Client: How does this minibinder sit on its target, the mobilization protein MobC from Brucellaceae?

Target: MPAQGHRKPVHSRRDKQMTFWVTAAERDRIRENAERAGVSPSAFVRGLALGKPMTAKPQGEAKELLRQLNRIGNNLQQLQRHAHMIGPSVFECLTHVYARVDAALAQWATGAVSIVLAPELITRLAHAGAVVNQLAHQANSRKPVTESDLLCALHDLTEKLLPVMR

Starting binder: DDDDDDDIDDRAARAARLLIAMLRAEADDATLEGLTFNVTFEPSDDDGRFLATIYVTMYFRYADDN

In silico complex, binder last:
């Protein structure tokens, strides 16, 4: 039986290099930025060159924050589908709060924010998010969701978002 | 602060992009399979400066005509 793999595409490699002088401070800055991003210096430069934002790999509290923000965003989108049935003012409020959640997601996912988070802040956000999740579940199950309950939950969520943004 | 105009991250990124552009130009119609980077810092004897080298390897696949 002839070897069929030899009929496959030819693989090739090419390489180039560039050399330039740096100060010790400049070397250390690249190493520090790579360490803050959770990658090697080579991976850090690769990220810069390919046009991806320099993002810290989320660790600990930041990873949990992103998980909570994603969960909250999904639940807000679900509630938005039901906004016409809940009340006229909730649509605008949902749109505004969703935009804030989306902005927070973008800031933390891209590493634009590097503030150390206290676990208590993430816990408080998760509690506010759980209320929103329960309301989204009720709306999806055709159970009553009042305008007052939703606006209260959105207000609480907005307050808990402030400390994790810029 | 506005000092970021010439920061080392931007210099390294520009050098790496130039290397990528040169390699892609050489591989005109090939399919890019992979891209690896190596960055090294070699000390200089002169004044505590370092020689930074950015090394880019690009892997290509050419379609087999047979």
């Amino acid at each position: 039986m002839p070897a069929q793999g030899h009929r496959k595409p030819v693989h090739s490699r090419r390489d180039k290099q560039m050399t330039f002088w740096v100060t010790a401070a400049e070397r250390d800055r690249i190493r520090e930025n790579a360490e803050r991003a959770g990658v090697s210096p080579s991976a850090f430069v690769r990220g810069l060159a390919l046009g991806k934002p320099m993002t810290a790999k989320p660790q600990g509290e930041a990873k949990e924050l992103l998980r909570q923000l994603n969960r909250i965003g999904n639940n807000l989108q679900q509630l938005q589908r039901h906004a016409h049935m809940i009340g006229p003012s909730v649509f605008e409020c949902l749109t505004h709060v969703y935009a804030r959640v989306d902005a927070a997601l973008a800031q933390w996912a891209t590493g634009a924010v590097s503030i150390v988070l206290a676990p208590e802040l993430i816990t408080r956000l998760a509690h506010a998010g759980a209320v929103v999740n329960q309301l989204a579940h009720q709306a999806n199950s055709r159970k009553p969701v009042t305008e007052s309950d939703l606006l209260c939950a959105l207000h609480d969520l907005t307050e808990k978002l402030l400390p994790v943004m810029r | 602060d506005d000092d970021d105009d010439d920061d080392i991250d931007d210099r390294a990124a520009r050098a790496a992009r130039l290397l990528i552009a040169m390699l892609r130009a050489e591989a005109d119609d090939a399919t890019l399979e992979g891209l690896t980077f190596n960055v090294t810092f070699e000390p200089s004897d002169d004044d505590g400066r370092f020689l930074a080298t950015i090394y880019v390897t690009m892997y290509f696949r050419y379609a087999d005509d047979n």

Consultant: The binder's second strand pairs, backbone to backbone, with the target's strand from Val10 to Val22. Its first helix and first strand cover neighbouring target helices, around Ile30, Val45 and Leu48. Every structure and outcome here is computed, not measured.

Client: Each step changes the template, the best binder so far. Take F50Y/A52G/I54P. These binder residues pair with the target's Val22, Phe20 and Met18, respectively.

Consultant: That is a large predicted loss, with no reliable pose. Proline lacks the backbone NH used in pairing and glycine loosens strands, so either could be responsible.

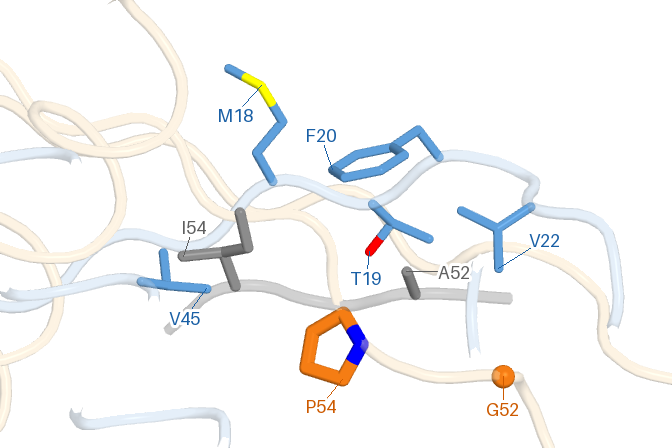
I54P and A52G near target Met18, Phe20 and Val22, with old side chains gray, new ones orange and target residues blue. Throughout, dashed lines are the polar contacts of just the one model drawn; the text goes by what most predictions agree on, which may be fewer bonds.

Client: What about R17V/M22Y/L23M? Binder Arg17 hydrogen-bonds to the backbone of target Leu48 and Ala49, while Met22 and Leu23 both touch target Lys16.

Consultant: It underperforms in silico. Tyr22 and Met23 keep their predecessors' contacts, and Val17 touches target Ala49 and Thr110 but cannot make arginine's hydrogen bonds. That may be the cost, though binder Glu26 also loses its salt bridge to target Arg14.

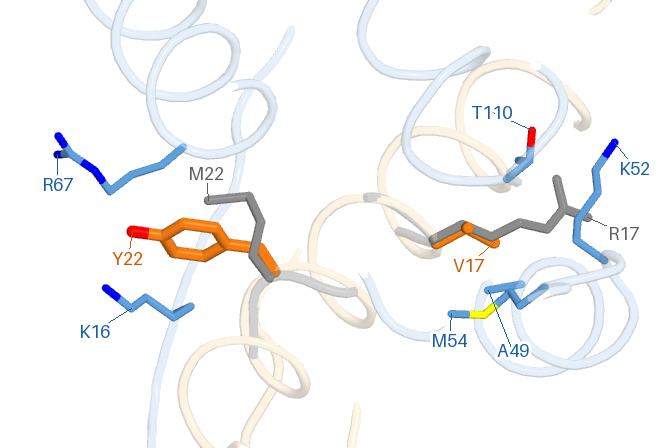
R17V and M22Y with target Lys16, Ala49 and Thr110.

Client: And Y55D? The tyrosine hydrogen-bonds to target Asp15 and rests against Gln17.

Consultant: This is predicted to improve binding and becomes the template. Asp55 still touches target Gln17, and binder Leu51 gains contact with target Phe20. The contacts don't explain the gain, since the aspartate sits near a like charge, target Asp15.

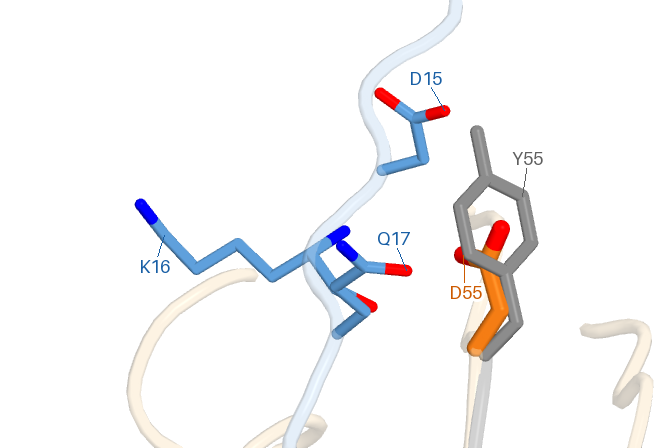
Y55D beside target Asp15, Lys16 and Gln17.

Client: How does F60D fare? The phenylalanine pairs with target Ser12 and lies against it and Arg14.

Consultant: It is far less likely to bind, by the model, and no dependable pose emerges. Aspartate suits strands poorly and removes the ring's packing, which a nearby arginine apparently cannot make up for.

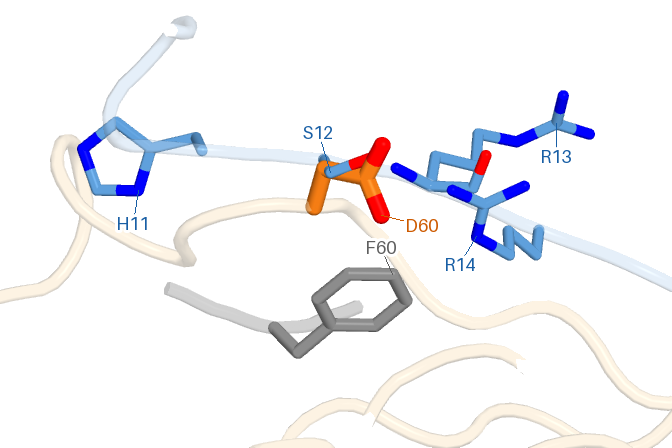
F60D near target Ser12 and Arg14.

Client: In the helix, Ala16 only grazes target Val45 and Ala49. What does A16L do?

Consultant: It is predicted to impair binding severely, leaving no trustworthy pose. The helices probably approach too closely here to admit leucine.

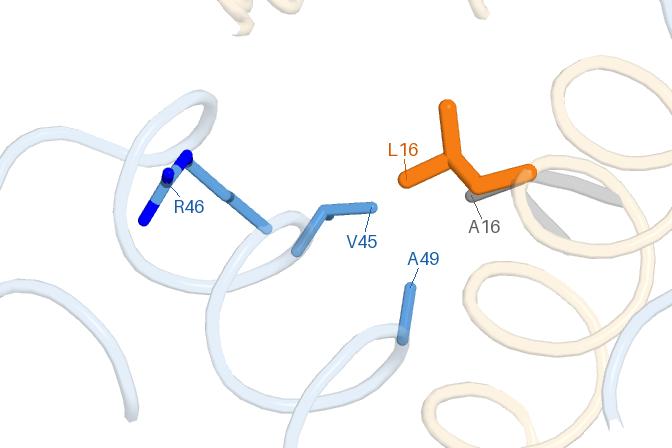
A16L facing target Val45, Arg46 and Ala49.

Client: Consider L18N/L19P/A25R. Binder Leu18 touches target Met18, Leu19 spans target Lys16 to Met18, and Ala25 has no consistent partner.

Consultant: The variant is predicted to bind more weakly. Asn18 keeps its contact and Arg25 finds none, while Pro19 loses target Gln17. Proline within a helix is the natural suspect, but it isn't tested alone.

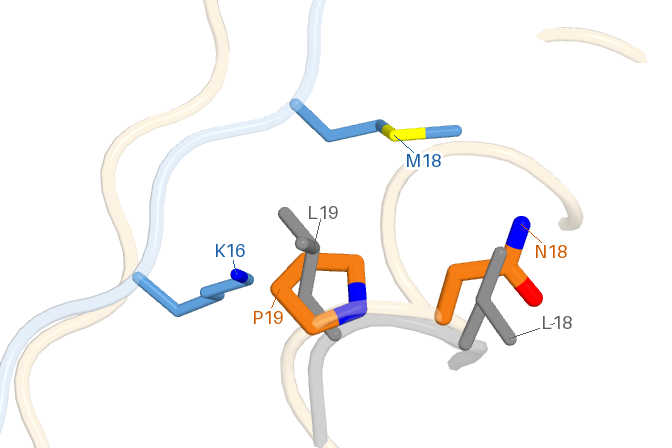
L19P and L18N against target Lys16 and Met18.

Client: What of L19A/L35E/F41W? Besides Leu19 on the target's strand, this involves Leu35, touching target Leu50, and Phe41, against target Val22, Arg27 and Ile30.

Consultant: Predicted binding is about unchanged, so the template stays. Trp41 keeps the same partners, Glu35 adds a salt bridge to target Arg46, and Ala19 loses target Gln17. Gains and losses may cancel.

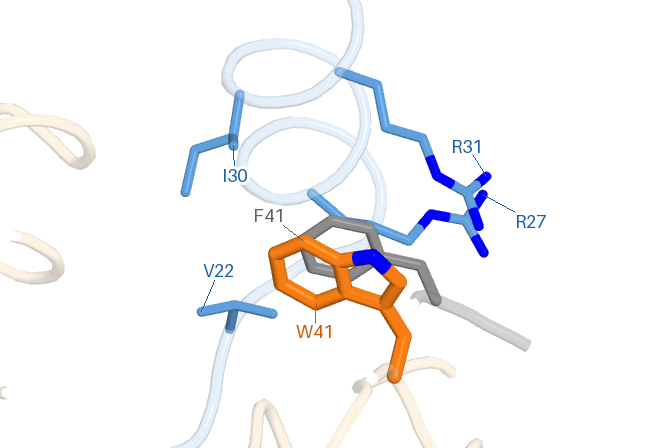
F41W among target Val22, Arg27 and Ile30.

Client: And L51W? The leucine lies across target Thr19, Phe20 and Trp21.

Consultant: It performs much like the template in silico and isn't kept. Tryptophan covers the same residues, suggesting room for bulk but no reward for it.

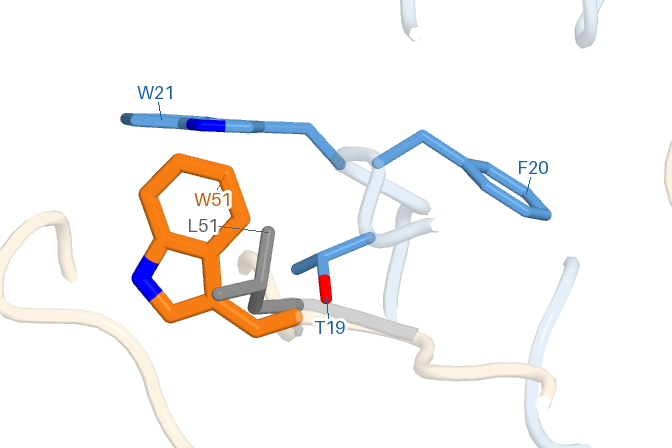
L51W over target Thr19, Phe20 and Trp21.

Client: How about L18I/F37Y? Binder Leu18 meets target Met18, and Phe37 meets target Ser42 and Arg46.

Consultant: The pair underperforms badly in silico. Ile18 additionally reaches target Leu105 and Ala109, but Tyr37 loses target Ser42, and binder Arg17 loses its hydrogen bond to target Leu48. The helix may shift, though neither change can be singled out.

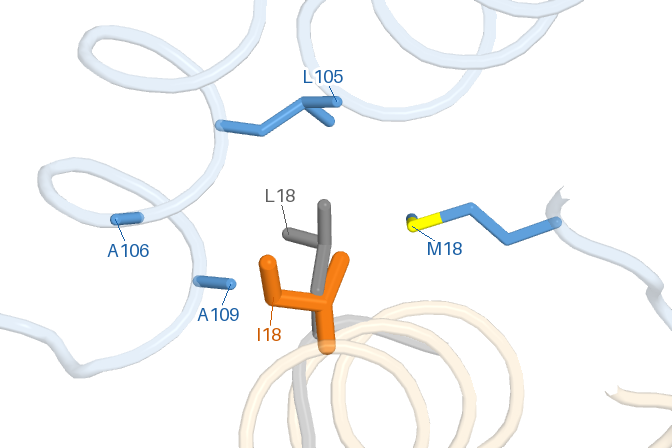
L18I with target Met18, Leu105 and Ala109.

Client: The binder's loop residue Arg49 leans on target Trp21. What happens with R49K?

Consultant: There is no real predicted gain or loss, and arginine stays. Lysine only brushes target Trp21 and Val22, so this contact probably contributes little.

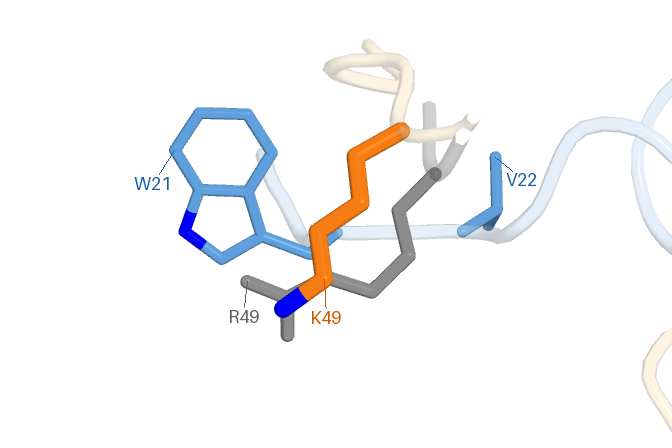
R49K near target Trp21 and Val22.

Client: And G48T/A52M? Gly48 hardly reaches target Ala24, while Ala52 pairs with target Phe20 and touches it and Val22.

Consultant: This outperforms the template in silico, and both changes carry forward. Thr48 has no lasting target contact, whereas Met52 keeps the pairing and sets a longer nonpolar chain against target Phe20 and Val22. Better filling is plausible, though threonine could help by shaping the loop.

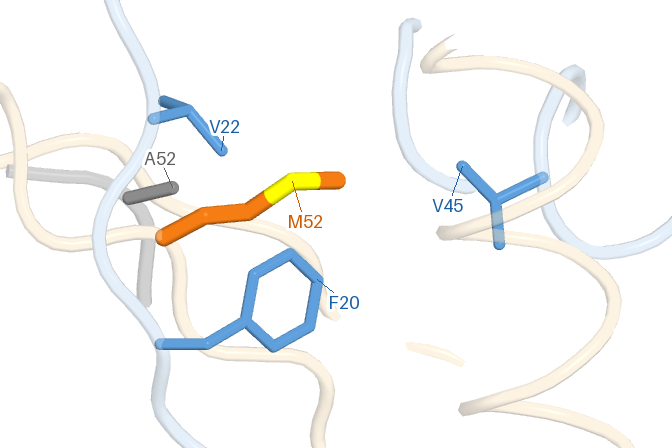
A52M against target Phe20, Val22 and Val45.

Client: What about D9F/L18R/F50Y? Asp9 forms a salt bridge with target Arg29, hydrogen-bonds to Asn33 and touches Phe44 and Leu48. Binder Leu18 meets target Met18, and Phe50 lies on target Ala24 and Arg27.

Consultant: It is predicted to bind more tightly and becomes the template. Phe9 trades the polar bonds for packing against those same target residues plus Ile30, a partly greasy patch that should suit a ring. Tyr50 adds a hydrogen bond to target Arg27, and Arg18 still touches target Met18. The credit can't be divided, but Tyr50 now looks an unlikely cause of the first step's loss.

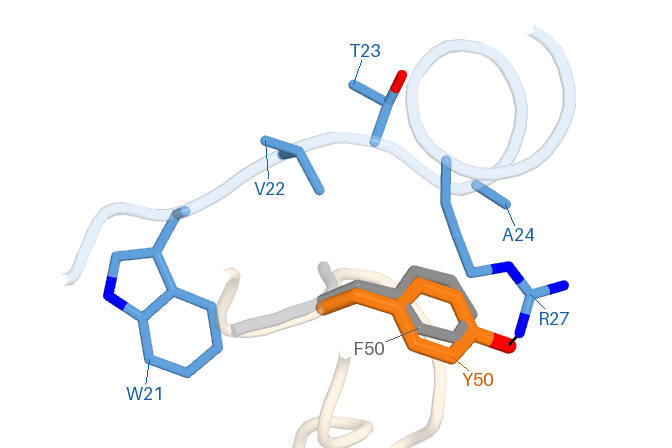
F50Y beside target Val22, Ala24 and Arg27.

Client: With Phe9 on that patch, how does F9H compare?

Consultant: Predicted binding holds about level, and phenylalanine stays. Histidine keeps target Ile30, Phe44 and Leu48 and hydrogen-bonds to Asn33, so a more polar ring seems to serve as well.

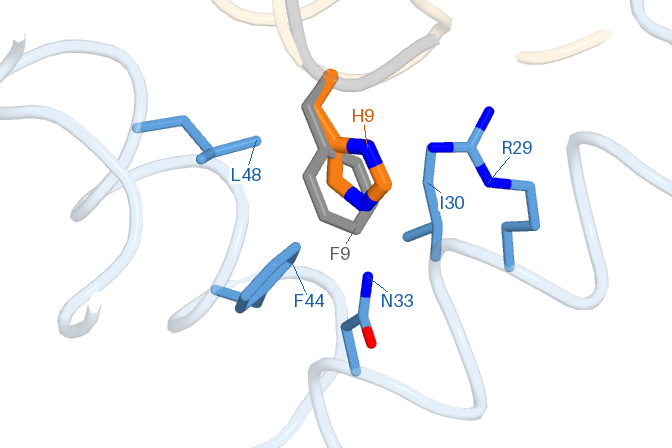
F9H among target Ile30, Asn33, Phe44 and Leu48.

Client: Take A15V/T53M/V56E. Ala15 skims target Met18 and Phe20, Thr53 touches target Gln17 and Thr19, and Val56 pairs with target Lys16.

Consultant: The predicted loss is large. Val15 packs against alanine's neighbours, while Met53 and Glu56 keep the old contacts, so the cause isn't evident. Crowding at 15, or removing two strand-favoring residues, could contribute.

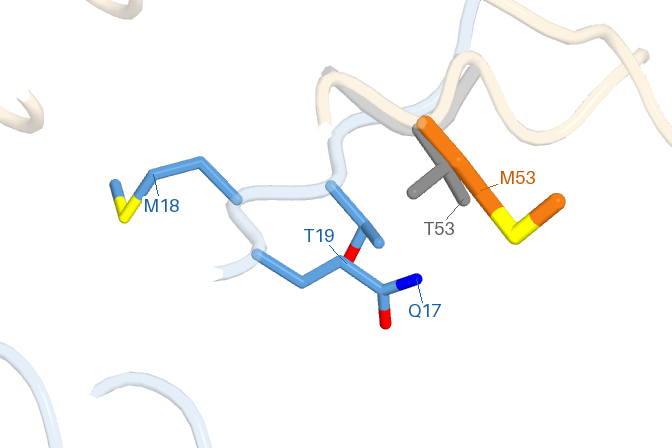
T53M alongside target Gln17, Met18 and Thr19.

Client: And F9K/L19F? Phe9 covers the patch around target Phe44, and Leu19 lies along target Lys16 to Met18.

Consultant: This is predicted to bind far more weakly. Lys9 leaves the patch and sits near a like charge, target Arg36, while Phe19 loses target Gln17. Binder Asp7 also loses its salt bridge to target Arg29. Lost packing and repulsion at 9 are plausible causes, but Phe19 may share the blame.

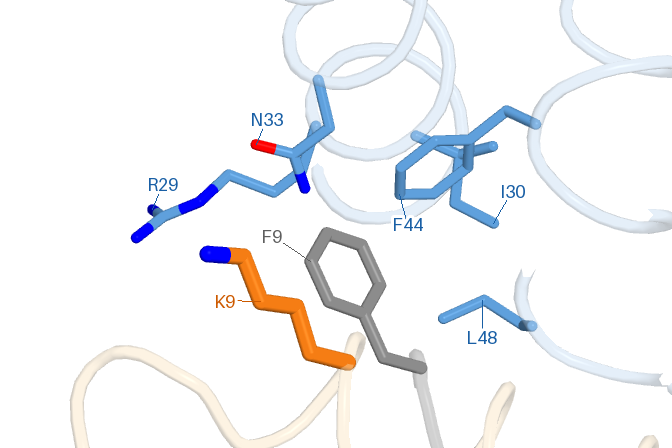
F9K with target Arg29, Ile30, Phe44 and Leu48.

Client: Binder Glu26 forms salt bridges with target Arg14 and Lys16. What does E26Q do?

Consultant: By the model, it is about as likely to bind, and the template stands. Glutamine retains only packing on target Arg14. The bridges apparently add little, perhaps because water competes for them, which also makes them a weak explanation for earlier losses.

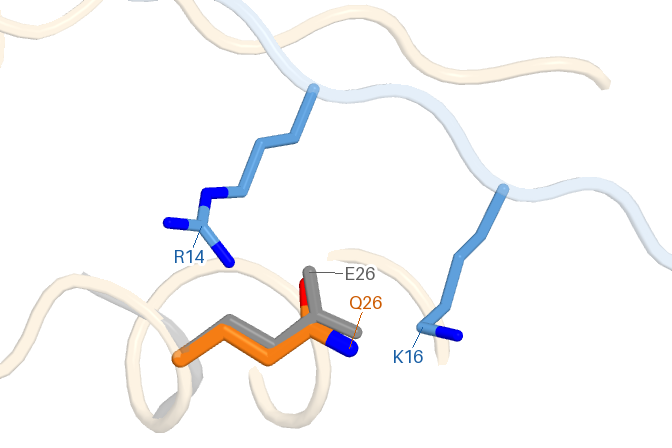
E26Q near target Arg14 and Lys16.

Client: How about V39M/F41L/R61F? Val39 touches target Ser42 and Val45, Phe41 sits on target Val22, Arg27 and Ile30, and Arg61 touches target His11.

Consultant: Together they are predicted to impair binding greatly. Met39 swaps target Val45 for Pro41, Leu41 keeps only target Arg27, and Phe61 moves to target Pro9 and Val10. Thinner nonpolar packing is a likely reason, consistent with tryptophan being tolerated at 41, though no change is isolated.

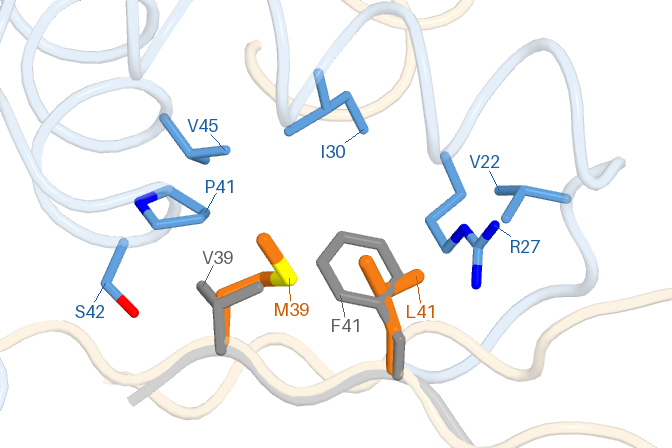
V39M and F41L near target Val22, Arg27, Ile30, Ser42 and Val45.

Client: And M52K? The methionine now touches target Phe20, Val22 and Ile30.

Consultant: It is much less likely to bind, by the model, and yields no credible pose. Lysine is similar in length but would probably bury a charge among nonpolar side chains.

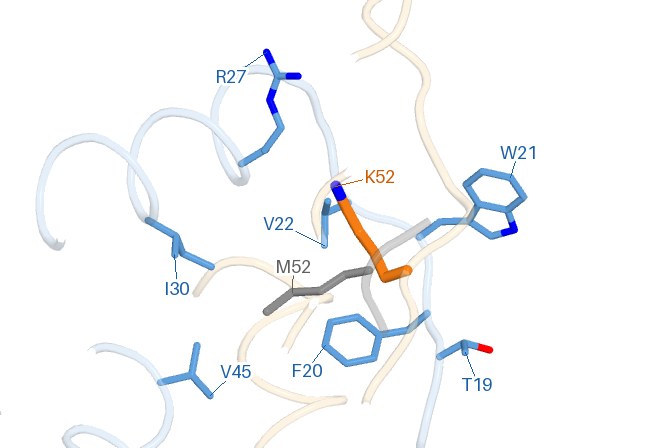
M52K amid target Phe20, Val22, Ile30 and Val45.

Client: Which design comes out best overall?

Consultant: The template carrying D9F/L18R/G48T/F50Y/A52M/Y55D. It far outperforms the start in silico, with a confidently predicted interface.

Its sequence: DDDDDDDIFDRAARAARRLIAMLRAEADDATLEGLTFNVTFEPSDDDTRYLMTIDVTMYFRYADDN

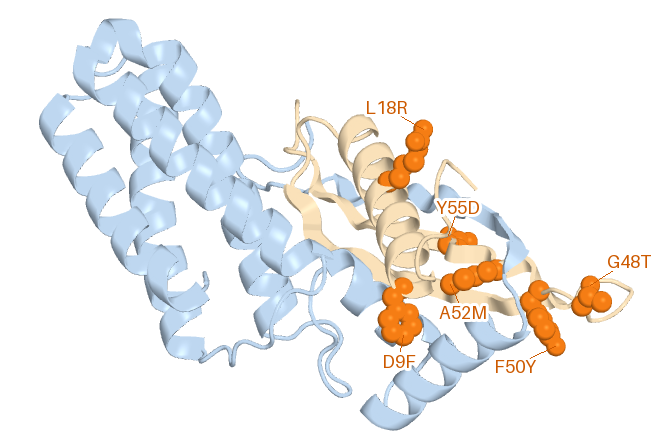
The whole final complex, with the target pale blue, the binder pale orange and side chains that differ from the start as orange spheres.

Client: So what does this target want from a binder?

Consultant: The predictions favor an unbroken strand, binder positions 50 to 62, paired along the target's Val10 to Val22, with nonpolar packing beside it. That means methionine at 52 against target Phe20 and Val22, a ring at 9 against target Phe44 and Leu48, phenylalanine at 60 and small alanine at 16. They also favor aspartate over tyrosine at 55, for unclear reasons.

Less certainly, since these come from combined changes, they favor a large aromatic at 41, phenylalanine at 37, and Arg17 and Tyr50 as hydrogen-bond partners. Binder positions 26, 49 and 51 tolerate the changes tried. The predictions argue against lysine at 52, aspartate at 60 and bulk at 16, and probably against lysine at 9 and proline in the helix or paired strand.